# Shaping a nanobody against PrtN

A tryptophan on a helix is the most distinctive residue of this site on the pyocin activator protein PrtN, from Chromobacteriaceae. The binder is a 121-residue nanobody.

Target sequence: MSKTEWLLMARYQTPSIPLATVCEEHFGLTEHEANRAASRNKLPVPTYRVGESKRSPRHIHINDLAALIDRRHAEAQRSWRTSQV

Starting nanobody: QVQLVESGGGLVQAGGSLRLSCAASGFTGRIALVYWYRQAPGKEREWVAAIRTLLGSTRYADSVKGRFTISRDNAKNTVYLQMNSLKPEDTAVYYCNVYERDRARRLTEYWGQGTQVTVSA

Structure prediction before any mutation:
Amino acid sequence: MSKTEWLLMARYQTPSIPLATVCEEHFGLTEHEANRAASRNKLPVPTYRVGESKRSPRHIHINDLAALIDRRHAEAQRSWRTSQV
Amino acid sequence: QVQLVESGGGLVQAGGSLRLSCAASGFTGRIALVYWYRQAPGKEREWVAAIRTLLGSTRYADSVKGRFTISRDNAKNTVYLQMNSLKPEDTAVYYCNVYERDRARRLTEYWGQGTQVTVSA
């Protein structure tokens, strides 16, 4: 388990995080914008509904959020190093 | 005032045991995660063990698995590292690293000042 996963788990205390909880901080979207993006498959992580109703909240999995953070970090490091050479 | 006090270090012969403590006080949020790190002279700080204190799950570096046990006493707001079957390679300054979680789910990181563990051959 990566350190990113451990820190996110310490923050959110659940492996399945409501999209509304994280959408502003991690995606820069309001809840409405995040739900619209999710319905169009435009978010950078998969979403799923916890219940059977289309009104049930969307969630994301902590592993997918951790992987996104780590991937963006690695991409940024590569771009930064290339600009330094 | 937030304080972390590490204790329990010292000199011990190879094969011996020590118990380190990391006592936390003055926190307004909840302690969510505690790491133990160690740093030997001339080496980089390395991770040793971790506990998610609200969830109770633990993880260990391969070099200490089966010999070290991390535990908590939430009533005393204290985390322990029980170190058994100590080896000279375990000689280092041991640091506790604490993450406090606030109501907005933000983490604040704190470090102790360290406690010396010396294992003689």

Every structure and ranking here is computed, and no affinity is measured. Numbering runs sequentially along each chain, without an antibody scheme.

The target presents helical Lys3, Trp6, Leu7, Met9, Ala10, Arg11, Tyr12 and Thr21, plus Gln13 in a loop. Substitutions are always in the nanobody, and each design is built on, and compared with, the running best.

## Ser57Val

What does valine do at this CDR2 position?

Prediction: The design ranks higher and becomes the running best. Serine only grazes target Trp6, whereas valine rests against it, plausibly a better nonpolar match for the ring. The binder's Leu55 loses contact with target Met9.

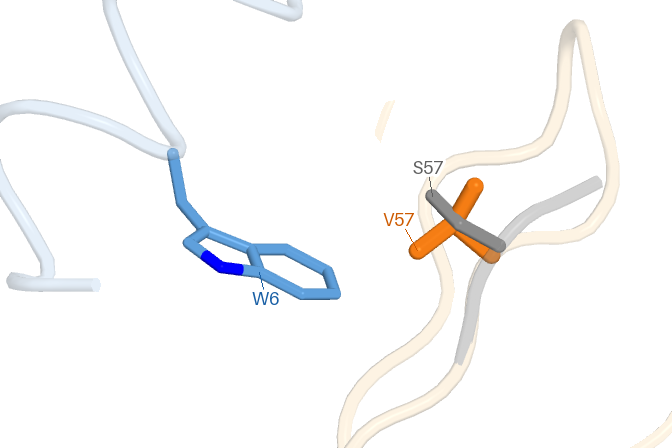
Ser57Val beside Trp6, with the old side chain gray, the new one orange and target residues blue. Dashes in these pictures mark polar contacts in a single prediction; the discussion ignores those that don't recur across predictions.

## Ala50Leu/Ala104Gly

How does a larger CDR2 residue fare alongside a CDR3 glycine?

Prediction: The pair ranks far lower, with no reliable pose. Ala50 lies against target Trp6, while Ala104 has no steady contact. Leucine may crowd the ring or glycine may loosen the loop; the two cannot be separated.

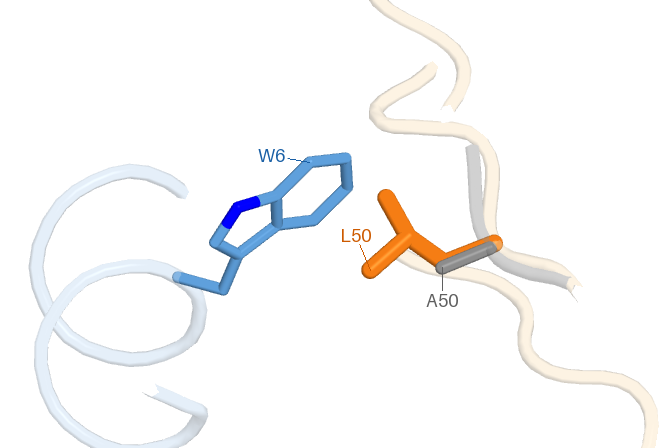
Ala50Leu near target Trp6, overlaid on the earlier pose.

## Arg52Lys/Arg105Pro

What about lysine in CDR2 with proline in CDR3?

Prediction: This design ranks lower. Lys52 keeps target Trp6 but loses Met9. Pro105 retains the backbone hydrogen bond to target Arg11 and touches both Arg11 and Tyr12. Losing Met9 may matter, though neither substitution is isolated.

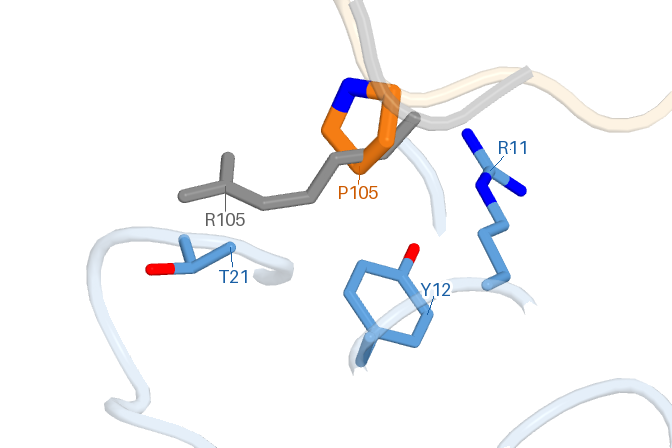
Arg105Pro with target Arg11, Tyr12 and Thr21.

## Ala32Leu

How does leucine compare with this CDR1 alanine?

Prediction: It ranks far lower and cannot be placed confidently. Alanine just brushes target Ala10, and there may be too little room for more.

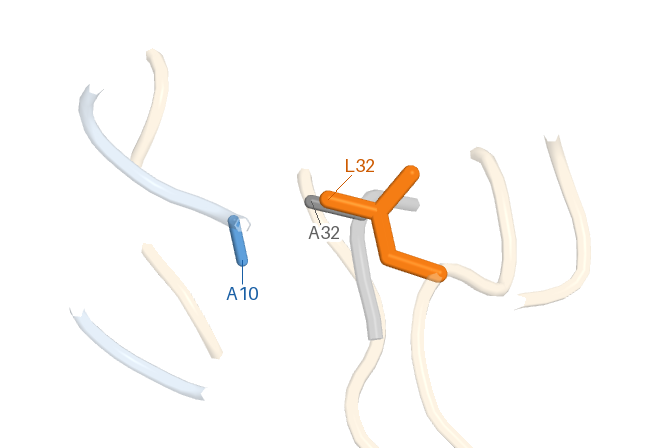
Ala32Leu near target Ala10.

## Leu33Tyr

What follows from an aromatic ring here in CDR1?

Prediction: Tyrosine ranks far lower, leaving the pose uncertain. Leu33 nestles against target Trp6, Leu7 and Ala10, a nonpolar patch that probably cannot accommodate the long, hydroxyl-tipped ring.

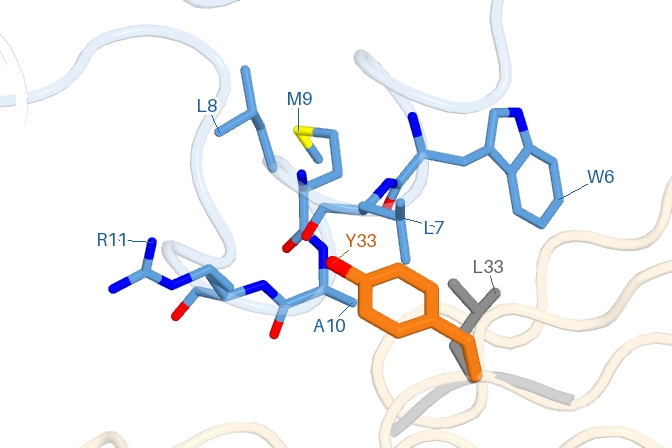
Leu33Tyr overlaid on the earlier pose, with target residues Trp6 through Arg11.

## Arg101Leu

What happens when this CDR3 arginine becomes leucine?

Prediction: The design ranks lower. Leucine still touches target Arg11 but cannot make arginine's hydrogen bonds to the backbone of Ala10 and Arg11. The binder's Leu107 also loses target Ala10. Both losses may contribute.

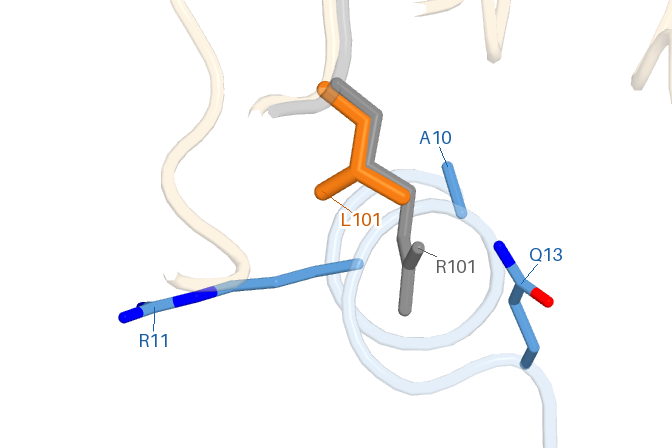
Arg101Leu with target Ala10, Arg11 and Gln13.

## Leu33Gly

What if this CDR1 side chain is removed?

Prediction: Glycine ranks far lower and yields no dependable pose. It presumably leaves a gap where leucine covers target Trp6, Leu7 and Ala10.

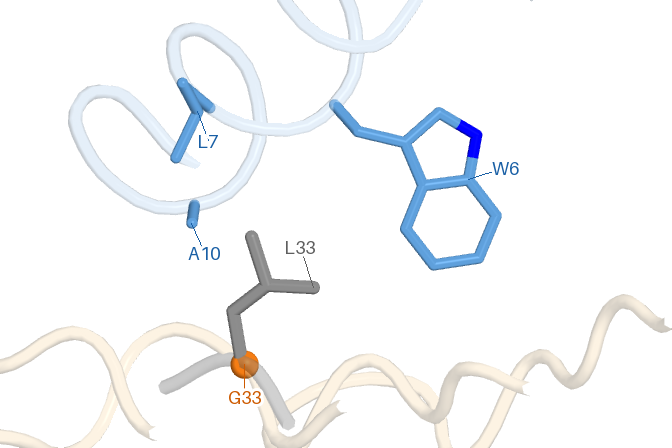
Leu33Gly overlaid on the earlier pose, beside target Trp6, Leu7 and Ala10.

## Arg106Thr/Leu107Phe

How do these neighboring CDR3 substitutions fare?

Prediction: Together they rank far lower, without a trustworthy pose. Arg106 scarcely reaches target Arg11, while Leu107 lies against Leu7, Ala10 and Arg11. Phenylalanine may fit that surface poorly, but threonine could also be responsible.

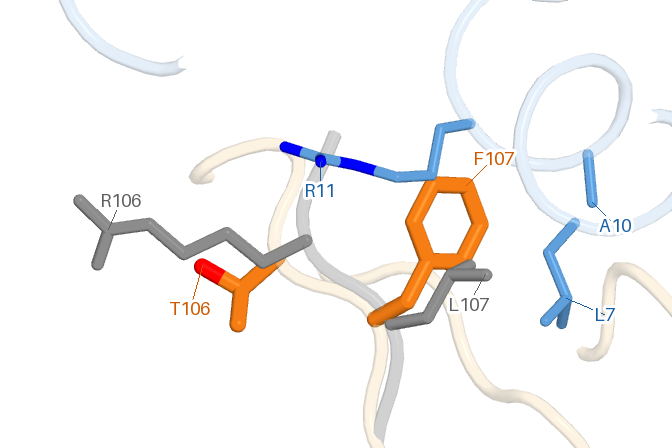
Arg106Thr/Leu107Phe overlaid on the earlier pose, with target Leu7, Ala10 and Arg11.

## Tyr99Gln

What does glutamine do in place of this CDR3 ring?

Prediction: The design ranks far lower, and its placement is unresolved. Tyrosine leans on target Leu7, for which a polar amide is probably a poor partner.

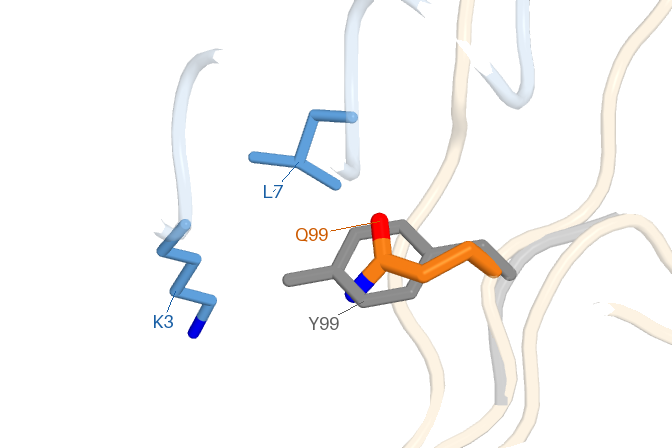
Tyr99Gln overlaid on the earlier pose, near target Lys3 and Leu7.

## Arg101Val

How does a short, branched residue fare in CDR3?

Prediction: Valine ranks far lower, with no convincing pose. It cannot supply arginine's hydrogen bonds to the backbone of target Ala10 and Arg11, which may help anchor this version of the binder.

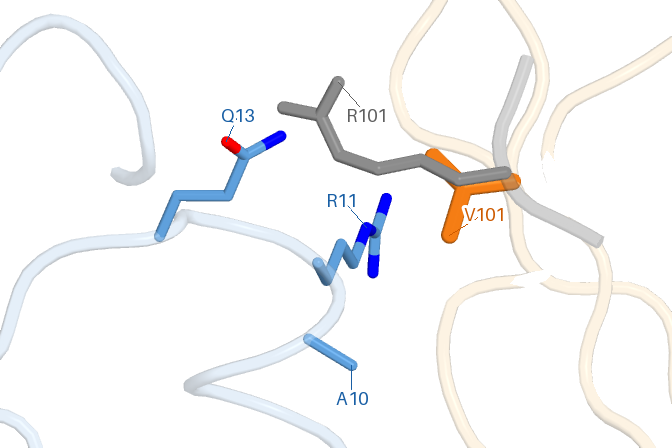
Arg101Val beside target Ala10, Arg11 and Gln13.

## Arg52Leu

What comes of exchanging this CDR2 charge for leucine?

Prediction: Leucine ranks higher, and this design becomes the running best. It keeps target Trp6 and Met9 and adds Ala10, nonpolar neighbors that likely suit it better than a charged side chain. The binder's Ala32 settles against target Ala10 and Leu55 reaches Gln13, while Val57 loses Trp6.

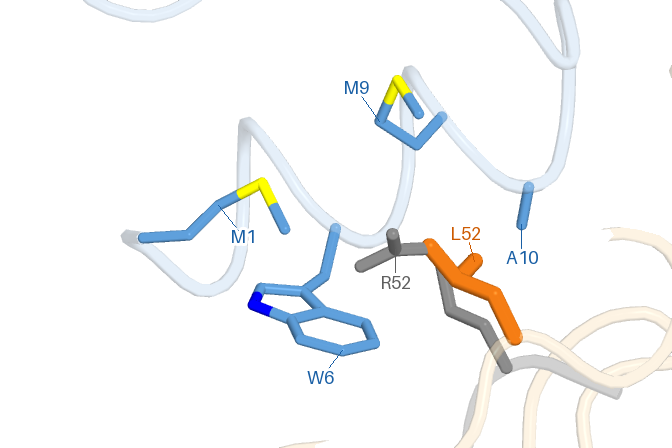
Arg52Leu with target Met1, Trp6, Met9 and Ala10.

## Leu33Ile

How does leucine's isomer compare in CDR1?

Prediction: Isoleucine ranks far lower. It still touches target Trp6, Leu7 and Ala10, and the binder's Val57 regains Trp6, so the contacts do not explain the drop. With tyrosine and glycine also ranking far lower, leucine's exact shape seems to matter.

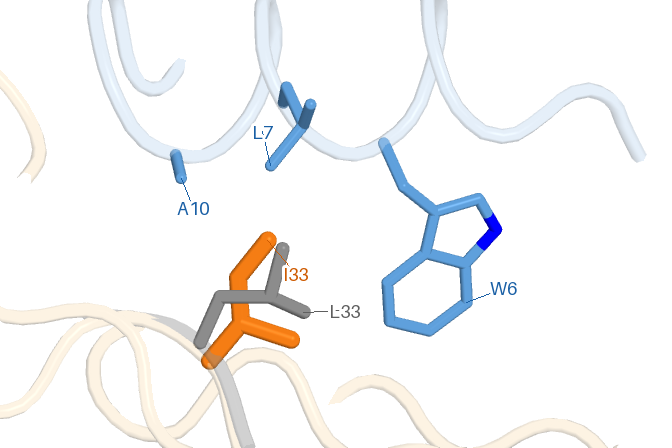
Leu33Ile with target Trp6, Leu7 and Ala10.

## Arg101Val with Leu52 present

What does the same CDR3 valine do now?

Prediction: It ranks about level, and the running best stays. Valine touches target Arg11 without the backbone hydrogen bonds. The binder's Arg105 gains target Thr21, and Tyr99 loses a hydrogen bond to Lys3. Leu52 is the only sequence difference from the earlier valine design, so its packing may make arginine's bonds less necessary.

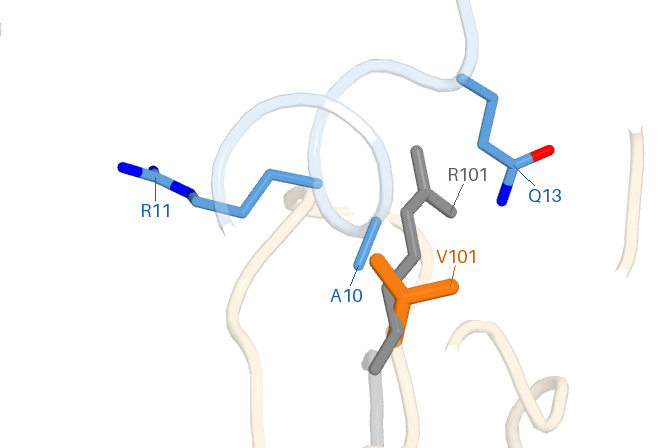
Arg101Val with target Ala10, Arg11 and Gln13.

## Tyr35Phe/Arg59Ser

What follows from trimming side chains in CDR1 and CDR2?

Prediction: The pair ranks higher and is carried forward. Phe35 keeps target Lys3 and adds Trp6, while Ser59 touches Trp6 as arginine does. The binder's Tyr99 loses its hydrogen bond to Lys3. Extra aromatic packing or less bulk and charge beside Trp6 could help, but neither substitution is tested alone.

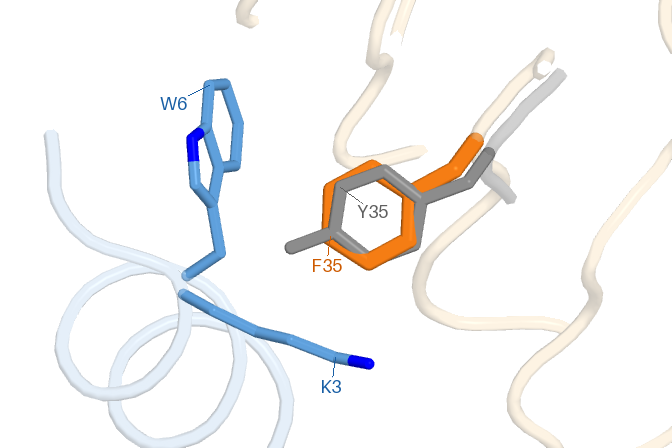
Tyr35Phe with target Lys3 and Trp6.

## Leu54Tyr

How does tyrosine fare at this CDR2 position?

Prediction: The rank is essentially unchanged, so leucine stays. Both side chains meet target Gln13, which gains a contact with the binder's Arg101 and loses one with Leu55. This edge of the site seems tolerant.

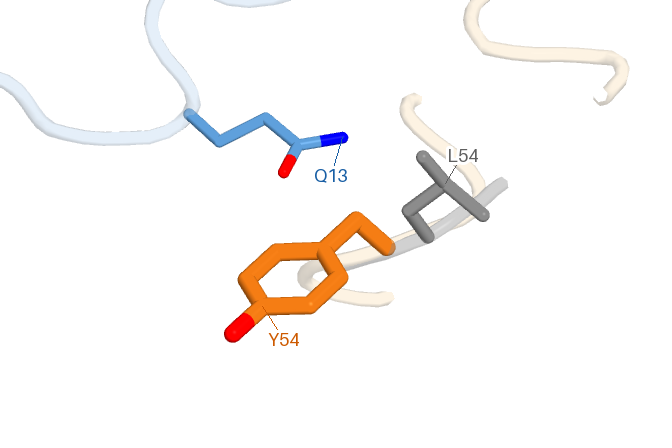
Leu54Tyr beside target Gln13.

## Arg101Asp

What does reversing this CDR3 charge do?

Prediction: Aspartate ranks far lower. Despite the positive target Arg11 nearby, it makes no steady contact, and the backbone hydrogen bonds vanish. The binder's Ala32 and Leu107 lose target Ala10 and Arg105 loses Tyr12, although Tyr99 again bonds to Lys3. A carboxylate may be unwelcome near backbone carbonyls.

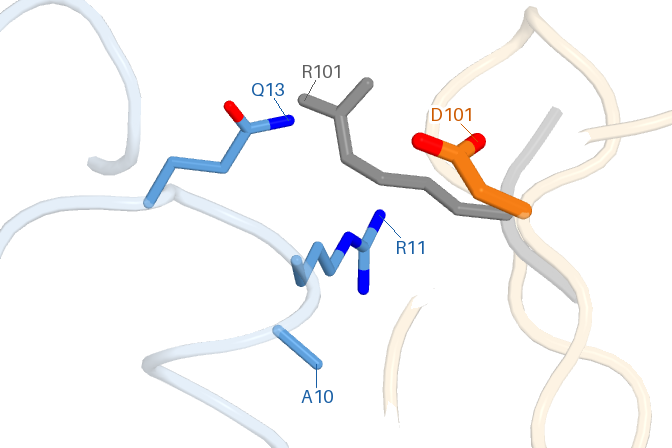
Arg101Asp with target Ala10, Arg11 and Gln13.

## Arg101Trp

And a large ring at the same position?

Prediction: This design ranks far lower. Tryptophan touches target Arg11 but lacks the backbone hydrogen bonds, and its bulk may displace neighbors: the binder's Ala32 loses target Ala10, and Arg105 stops packing against Arg11 and Tyr12. Target Lys3 gains a hydrogen bond from Tyr99 and a salt bridge with Glu109, which evidently do not compensate.

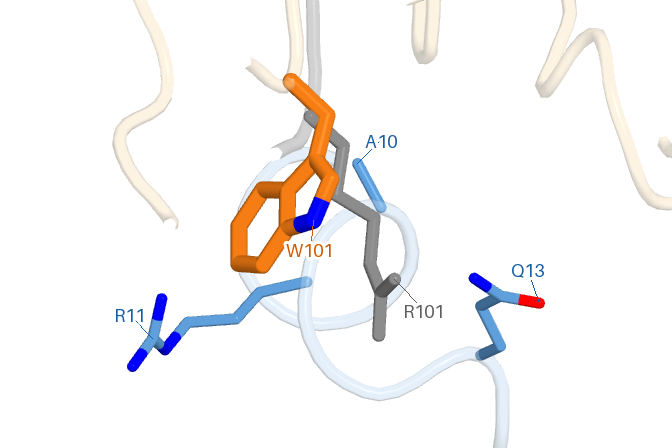
Arg101Trp with target Ala10, Arg11 and Gln13.

## The resulting nanobody

The best design overall carries Tyr35Phe/Arg52Leu/Ser57Val/Arg59Ser. It ranks far higher than the start, and its interface is predicted with confidence.

Final sequence: QVQLVESGGGLVQAGGSLRLSCAASGFTGRIALVFWYRQAPGKEREWVAAILTLLGVTSYADSVKGRFTISRDNAKNTVYLQMNSLKPEDTAVYYCNVYERDRARRLTEYWGQGTQVTVSA

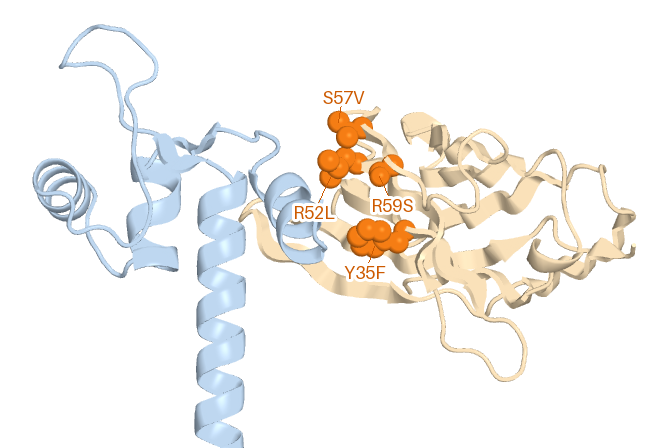
The final complex, with the target pale blue, the binder pale orange and side chains that differ from the start as orange spheres.

## What this target wants

The predictions favor close, largely nonpolar packing around target Trp6, Leu7, Met9 and Ala10. On the binder, that means leucine at 33 and 52, valine at 57 and tyrosine at 99, with Ala32 kept small. Phe35 and Ser59 are favored as a pair. Ala50 and Leu107 also line this surface and are best retained, though each is varied only alongside another substitution.

Around target Arg11, the predictions favor keeping Arg101 for its hydrogen bonds to the target backbone, although valine ranks similarly once Leu52 is present. The binder's Arg105 adds a bond through its own backbone, and position 54 accepts leucine or tyrosine beside target Gln13.

They disfavor leucine at 32, tyrosine, glycine or even isoleucine at 33, glutamine at 99, and aspartate, tryptophan or, less severely, leucine at 101. New polar bonds to target Lys3 appear to be poor compensation for lost contacts around Ala10 and Arg11.